The target is a GPW/gp25 family protein from Hyphomicrobiales.

Target sequence: MQIAFPYTFDANRSTALAIGPAHVRQMLEQLLFTMPGERVNRPDFGCGIQRMVFAPQSTEVMATLQALVESEIHRWMGDVISLRKLEVFSEDATLRVLLEYQLPRDNTVRAERFERTV

Starting binder: MSEEEFLRRFREMLRENFREGEGAVYISLRALSRRELMRAVRLIDLVYRRAKRENPGKPVRLTLVSTPGGYEASVRVPYKPGELLEELLRELEQ

Modelled complex:
């Protein structure tokens, strides 16, 4: 059936069947900030979004990053959330990602914000 | 969509979405597909890179938005009202 989801490897104690908003945030954070190749068992997992803070950013690089984030969310979390909006923001040495999503278990829409500064 | 048609739409979008205020210029372009987004992004990148080069130390803001209804790319650059608009329109009309 399914993907051994990275969130289940956190120190948090939640069972795999009890996925709530706090767990979704942790899953998103791991997906966004894990470098590809960092996980031995899943070398293709992770967007490594923090890479964009250290290099000169361009609009094309940010658009490619946005496409990667969308694809990785669909691949690794498509059974957990339905993505409604993805916003990538860059100013000075700050990168910010805003996601709006809906959990399949209820009708609520949630938003999560992640930020990295050099 | 052809490049000529895209540039025409880009010029129209620029006039409709070009805003000036408080020492900054805002440009926002909408796209219905990722292909259109990447074309818009390349044009916005020219503005972004020019602004970074000409205004070192001043903030330049990029924002990319994706929804099921489409995409949006926007940039806020630290130019005075009028300094950039006439140059952009002239370049696009050539």
């Amino acid at each position: 059936m399914q993907i051994a989801f990275p969130y289940t490897f956190d120190a948090n104690r939640s069972t795999a069947l009890a996925i709530g908003p706090a767990h979704v945030r942790q899953m998103l954070e791991q997906l966004l900030f894990t470098m590809p190749g960092e996980r031995v068992n899943r070398p293709d997992f992770g967007c490594g979004i923090q890479r964009m803070v250290f290099a000169p950013q361009s609009t094309e690089v940010m658009a490619t990053l946005q496409a990667l984030v969308e694809s990785e969310i669909h691949r690794w979390m498509g059974d957990v959330i339905s993505l409604r909006k993805l916003e990538v923001f860059s100013e000075d040495a700050t990168l910010r990602v805003l996601l709006e999503y809906q959990l399949p278990r209820d009708n609520t829409v949630r938003a999560e914000r992640f930020e990295r500064t050099v | 969509m052809s490049e000529e048609e895209f540039l025409r739409r880009f010029r129209e979008m620029l006039r409709e979405n070009f805003r000036e205020g408080e020492g900054a210029v805002y440009i926002s372009l909408r796209a219905l597909s990722r292909r259109e987004l990447m074309r818009a992004v390349r044009l916005i990148d020219l503005v972004y890179r020019r602004a970074k080069r000409e205004n070192p130390g001043k903030p330049v803001r990029l924002t990319l938005v994706s929804t099921p209804g489409g995409y949006e790319a926007s940039v806020r650059v630290p130019y005075k009202p009028g300094e950039l608009l006439e140059e952009l329109l002239r370049e696009l009309e050539q």

All structures here are computed, and every verdict on binding rests on those models rather than on measurement.

## Candidate 1: positions 57 and 62

Does G57->D + L62->V give the target a stronger partner than the starting binder? Yes, a stronger one is predicted, and it becomes the current lead. In the binder's third strand, V62 keeps leucine's backbone hydrogen bond with target S90 and its contact with target M62, but no longer reaches target T59. Binder I44 now meets T59 and binder K52 forms a salt bridge with target D92, while binder L64 loses a backbone hydrogen bond to target Q66. Loop position 57 makes no lasting contact either way. Valine suits strands, but neither mutation can be credited alone.

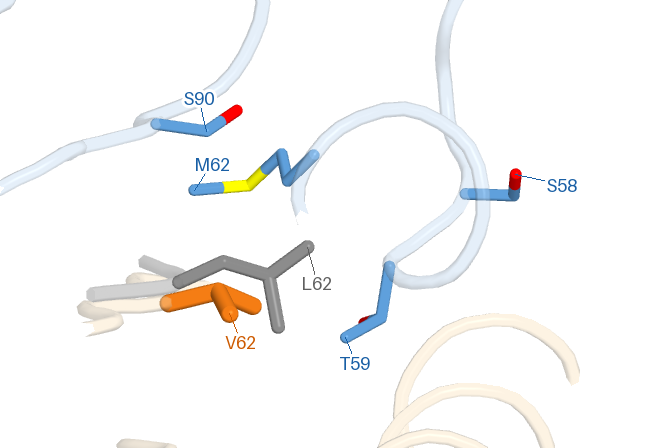
L62->V beside target S58, T59, M62 and S90, with the old side chain gray, the new one orange and target residues blue. Dashes in these pictures mark polar contacts in a single prediction; some don't hold up in repeat predictions, and the text doesn't count them.

## Candidate 2: position 45

If the binder carried D45->Y, would binding get stronger? No, it is predicted to weaken sharply, and no reliable complex emerges. D45, in the binder's second helix, hydrogen-bonds to the backbone of target T59, where a target helix begins. A small carboxylate suits such a spot, even with negative target E60 nearby, and a bulky ring probably cannot replace it.

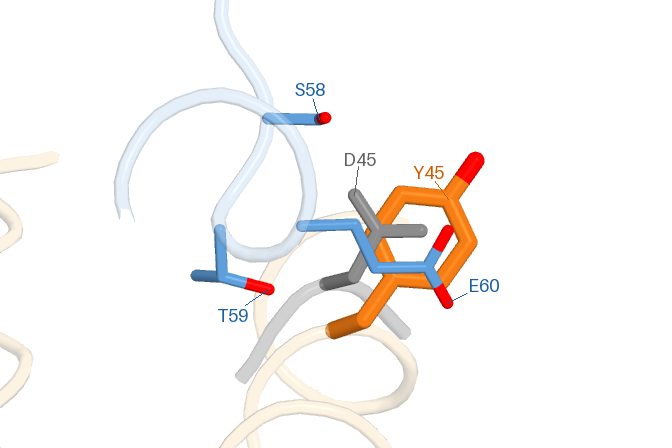
D45->Y near target S58, T59 and E60.

## Candidate 3: position 64

Does L64->M strengthen binding? No, predicted binding gets weaker. In the binder's third strand, L64 rests against target M62 and A63. Methionine keeps the backbone pairing with target V88 and the M62 contact, but trades A63 for target T59 and Q66. Binder D45 also loses its bond to the T59 backbone, so the longer, unbranched side chain may disturb the fit around it.

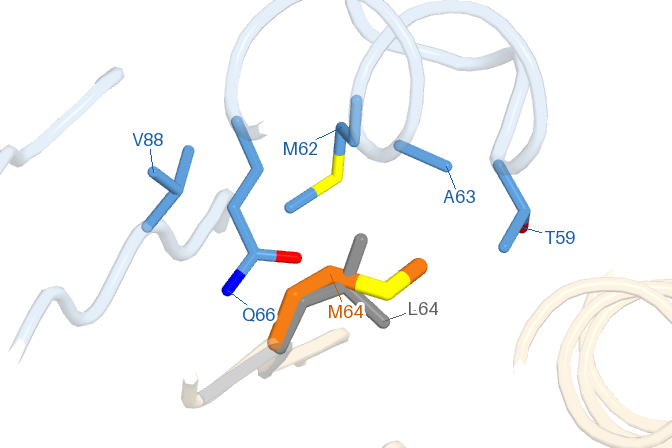
L64->M among target T59, M62, A63, Q66 and V88.

## Candidate 4: position 64

With L64->K, would you call the result a stronger or weaker binder? Much weaker, according to the prediction, which cannot place the binder with any certainty. Lysine would bring a charge to the nonpolar patch at target M62 and A63. Together with the methionine result, this suggests that both leucine's shape and its hydrophobicity matter.

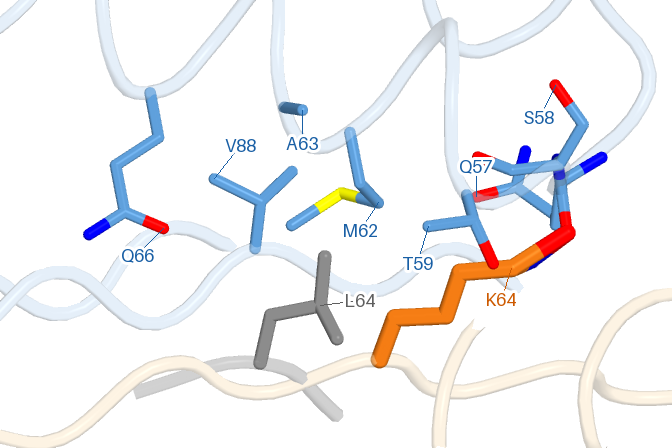
L64->K with target T59, M62, A63, Q66 and V88 nearby.

## Candidate 5: position 65

Should you expect V65->L to leave binding intact, or change it? Expect it to stay about intact, so the current lead stands. Either residue at this binder strand position lies against target K85 and E87. The backbone hydrogen bond to target Q66 shifts from binder position 65 to L64. The flexible side chains of K85 and E87 can probably accommodate a slightly larger neighbor.

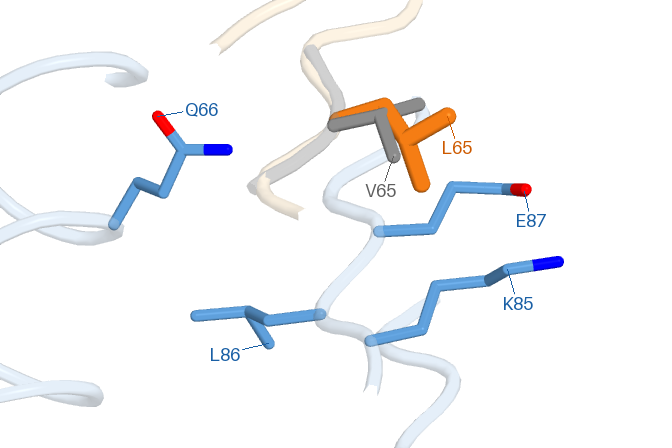
V65->L beside target Q66, K85, L86 and E87.

## Candidate 6: position 71

Does Y71->H bring about stronger binding than that of the current lead? No, predicted binding roughly matches it. Y71, in the binder's fourth strand, only grazes target Q66 and E70, and histidine makes no lasting contact. Binder R34 gains a salt bridge with E70 and binder L64 a backbone bond to Q66, but these bring no clear benefit.

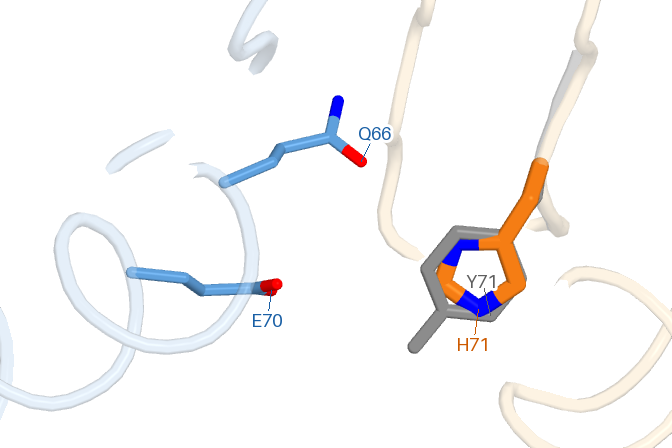
Y71->H near target Q66 and E70.

## Candidate 7: position 59

Does P59->G give the target a stronger partner? No, an equivalent one is predicted. The proline, in a binder loop, leans on target E91, whereas glycine only brushes target D92. Binder L64 again picks up its backbone bond to target Q66. Neither the proline's rigidity nor its contact appears essential.

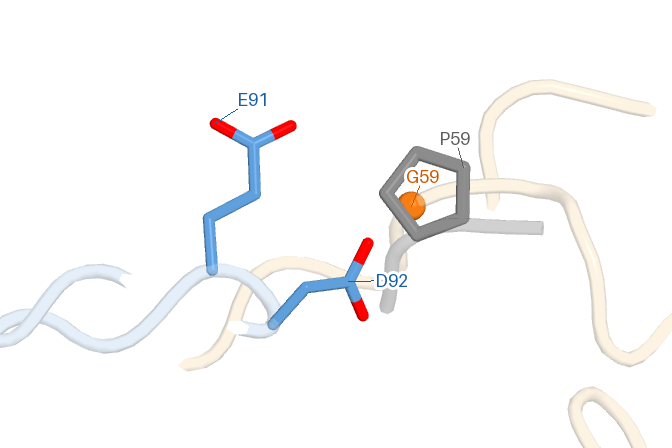
P59->G next to target E91 and D92.

## Candidate 8: position 66

If the binder carried S66->V, would its hold get stronger? No, the predicted hold is far weaker, with no trustworthy arrangement of the two chains. S66, in the binder's third strand, pairs backbones with target L86, touches target Q66 and hydrogen-bonds to target E70. Valine has no hydroxyl to offer E70, and its branching may crowd the site.

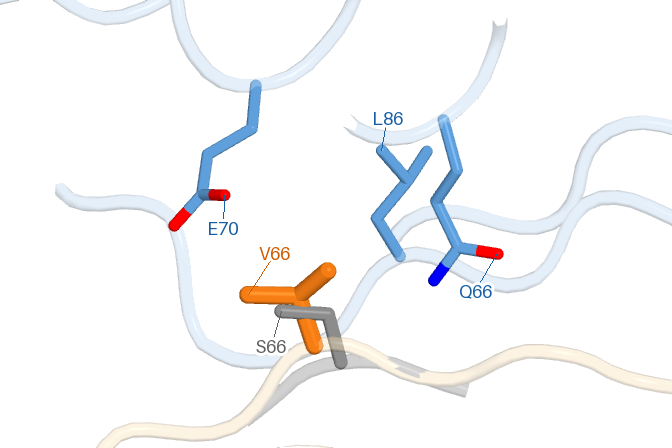
S66->V facing target Q66, E70 and L86.

## Candidate 9: positions 61 and 65

Does R61->K + V65->W strengthen binding? No, predicted binding falls steeply and the binder's placement becomes uncertain. Both positions lie in its third strand. In the current lead, R61 touches target F89 and forms a salt bridge with target E91, while V65 lies against target K85 and E87. Lysine preserves the charge and leucine is tolerated at 65, so tryptophan's bulk is a plausible cause, though it is not tested alone.

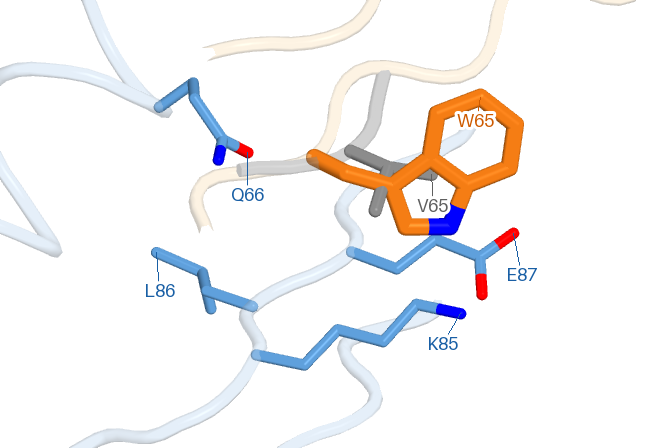
V65->W beside target Q66, K85, L86 and E87.

## Candidate 10: position 61

With R61->S, would the binder be stronger or weaker? Neither: it is predicted to be comparable, and the current lead stays. Serine still touches target F89 and E91 but cannot form the salt bridge, and binder L64 gains its backbone bond to target Q66. The charge pair seems dispensable, which strengthens the suspicion of tryptophan in the previous candidate.

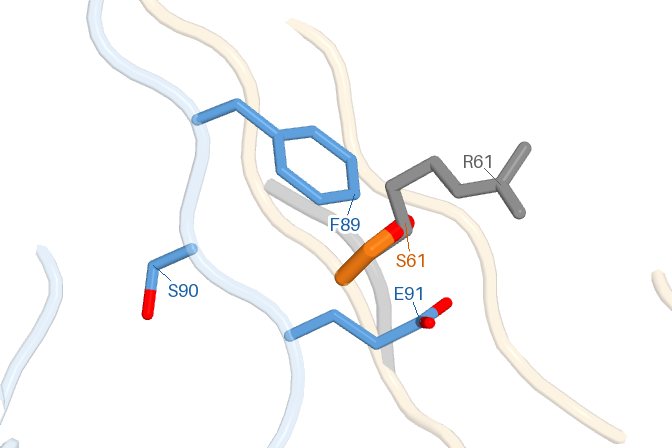
R61->S alongside target F89, S90 and E91.

## Candidate 11: position 37

Should you expect L37->F to leave binding intact, or change it? Expect a change for the better, and this candidate becomes the current lead. L37, in the binder's second helix, has no consistent contact with the target. Phenylalanine just reaches target A63 and Q66, and binder L64 now also meets target T59. The ring may fill out the hydrophobic cluster, although such light contacts only partly explain the gain.

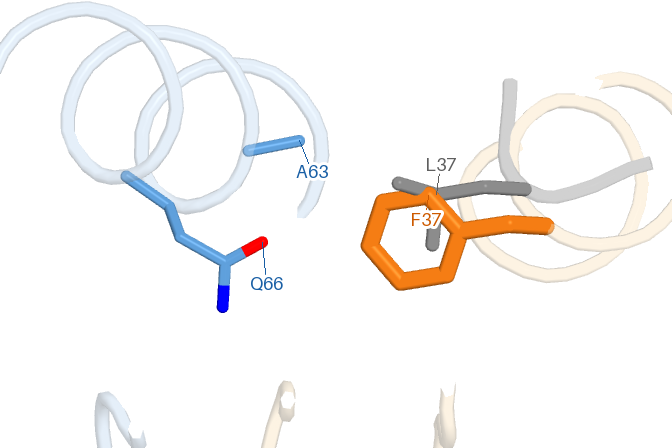
L37->F near target A63 and Q66.

## Candidate 12: position 48

Does Y48->M bring about stronger binding than that of the current lead? Yes, stronger binding is predicted, and the mutation is carried forward. Tyrosine, in the binder's second helix, contacts target Q57, while methionine lies along both Q57 and S58. Binder D45 gains a hydrogen bond to target T59, and the backbone of binder V60 gains one to Q57. A slimmer, flexible side chain plausibly lets this target loop settle closer.

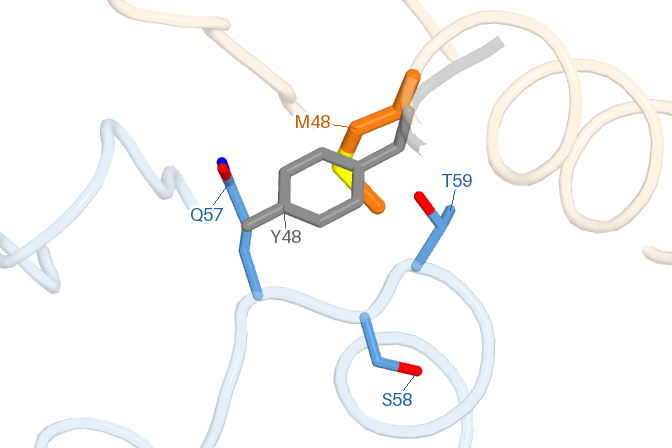
Y48->M against target Q57, S58 and T59.

## Candidate 13: positions 45 and 58

Does D45->E + K58->E give the target a stronger partner? No, a far weaker one is predicted, without a dependable bound structure. Binder D45 now hydrogen-bonds to both the backbone and side chain of target T59, and glutamate's extra length could spoil that geometry. In a binder loop, K58 only skims target D92, but reversing its charge could add repulsion. Either mutation may be responsible.

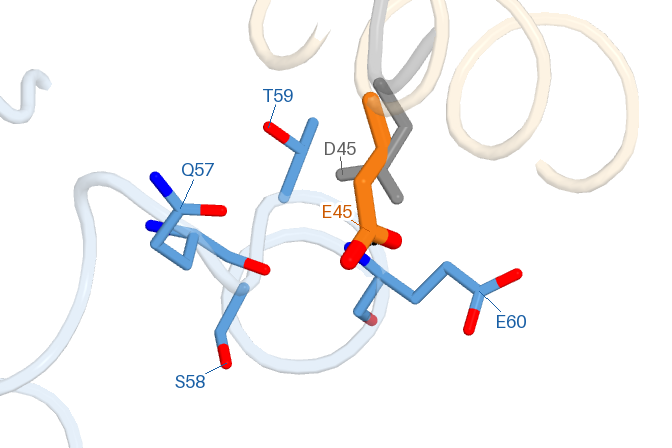
D45->E near target Q57, S58, T59 and E60.

## Candidate 14: position 37

If the binder carried F37->Q, would binding get stronger? No, it is predicted to weaken greatly, and the model finds no convincing complex. In the current lead, binder F37 rests on target A63. A polar amide is a poor match for alanine's methyl group. Since leucine is workable here without steady target contact, hydrophobicity may also support the binder's own fold.

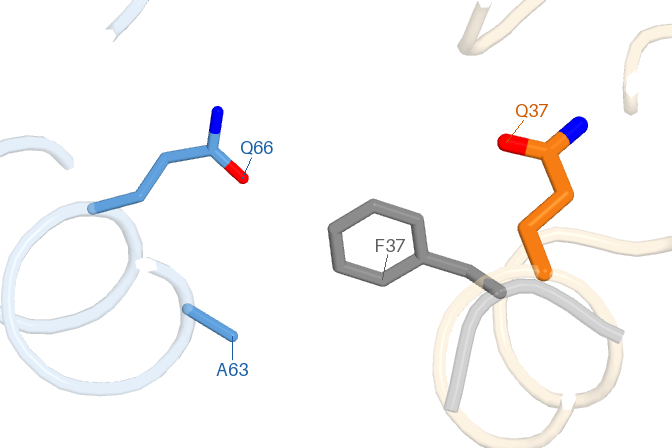
F37->Q near target A63 and Q66, with the variant overlaid on the earlier design's pose.

## Candidate 15: position 41

Does V41->F strengthen binding? No, computed binding gets much weaker and the docking is unreliable. V41, in the binder's second helix, nestles against target T59, E60 and A63. Where two helices approach this closely, there is probably no room for a ring.

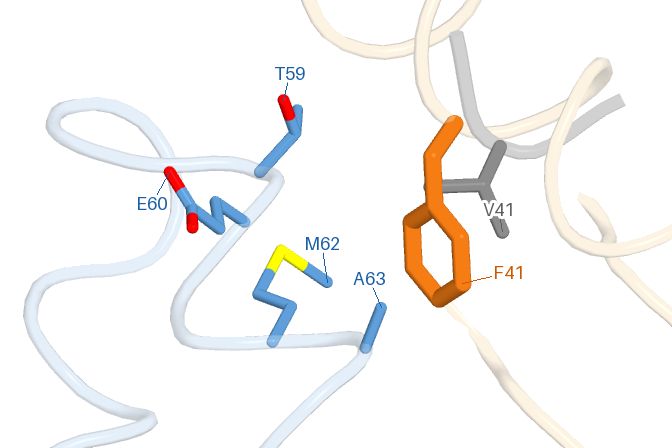
V41->F against target T59, E60, M62 and A63.

## Candidate 16: positions 41 and 52

With V41->Y + K52->F, would the binder be stronger or weaker? Far weaker by prediction, with no credible binding position. Tyrosine puts another ring where binder V41 meets target T59, E60 and A63. Further along the same binder helix, K52 touches target Q57 and forms a salt bridge with target D92, which phenylalanine cannot do. Crowding at 41 could suffice, so the value of K52 remains open.

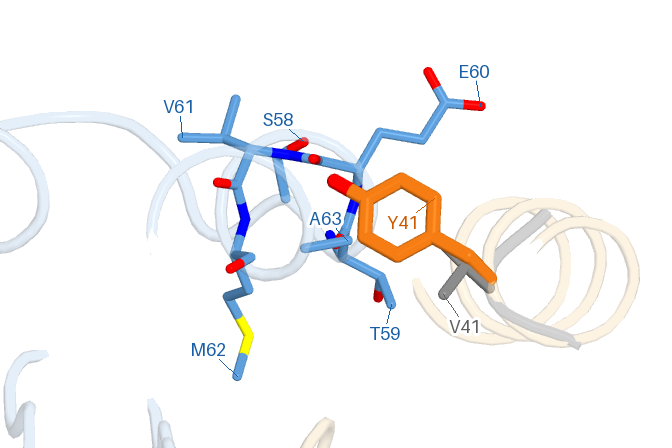
V41->Y near target T59, E60 and A63, with the variant overlaid on the earlier design's pose.

## Candidate 17: positions 44 and 61

Should you expect I44->E + R61->E to leave binding intact, or change it? Expect a large change for the worse, with the complex left in doubt. I44, in the binder's second helix, presses on target T59, and glutamate would put a charge into that contact. At binder position 61, a salt bridge with target E91 would become a meeting of like charges. Serine's tolerance there does not imply that an acid is harmless, so both mutations are suspects.

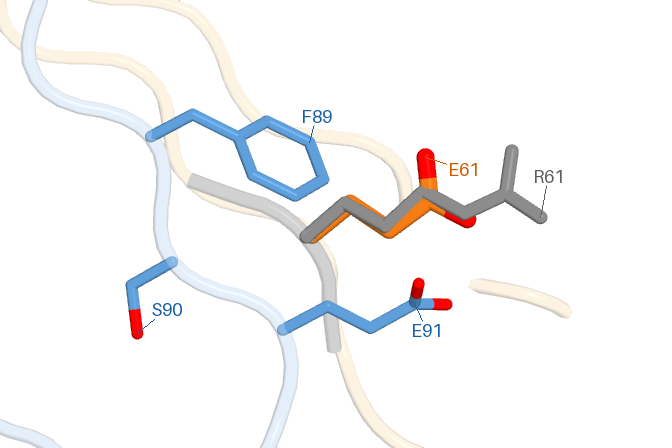
R61->E beside target F89, S90 and E91, with the variant overlaid on the earlier design's pose.

## Candidate 18: positions 44 and 62

Does I44->A + V62->I bring about stronger binding than that of the current lead? No, predicted binding weakens considerably. Binder A44 still touches target T59. Binder I62 keeps valine's contact with target M62 and backbone bond with target S90, and also reaches T59. These contacts do not explain the drop. Alanine may leave a gap that isoleucine cannot fill, but the mutations are not tested separately.

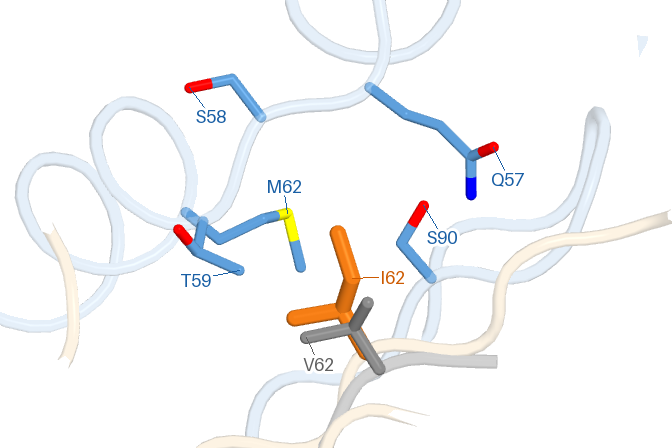
V62->I among target Q57, S58, T59, M62 and S90.

## What the target wants

The best design is candidate 12, carrying L37->F + Y48->M + G57->D + L62->V. It is predicted to bind far better than the starting binder, with a confidently modelled interface.

Final binder: MSEEEFLRRFREMLRENFREGEGAVYISLRALSRREFMRAVRLIDLVMRRAKRENPDKPVRVTLVSTPGGYEASVRVPYKPGELLEELLRELEQ

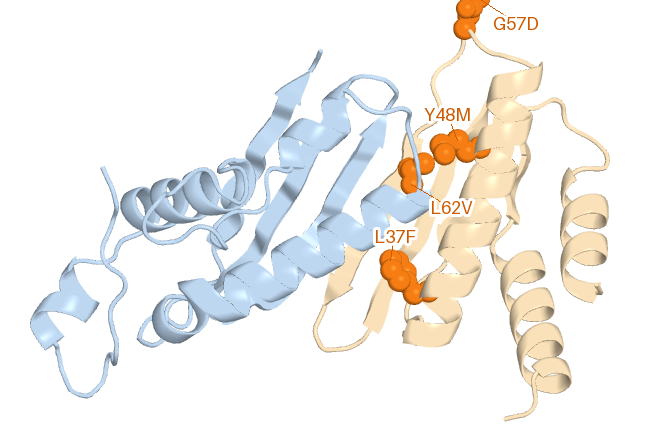
The whole final complex, with the target pale blue, the binder pale orange and side chains that differ from the start as orange spheres.

The predictions favor a binder that joins the target's strand edge, with binder V62, L64 and S66 pairing backbones with target S90, V88 and L86. Leucine is preferred at 64, against target T59, M62 and A63, and a small hydrogen-bond donor at 66, facing target E70. Valine at 62 is supported only as part of a paired change.

On the binder's second helix, they favor a large hydrophobic residue at 37, a compact one at 41, aspartate at 45 to engage target T59, and flexible methionine at 48 along target Q57 and S58. Keeping I44 and K52 is prudent, though neither is changed in isolation.

Binder positions 59, 61, 65 and 71 each tolerate a substitution without predicted gain. The models argue against rings at 41 or 45, glutamine at 37, methionine or lysine at 64, and valine at 66. Less certainly, they also discourage tryptophan at 65, shrinking or charging I44, and new acids near target E91 and D92.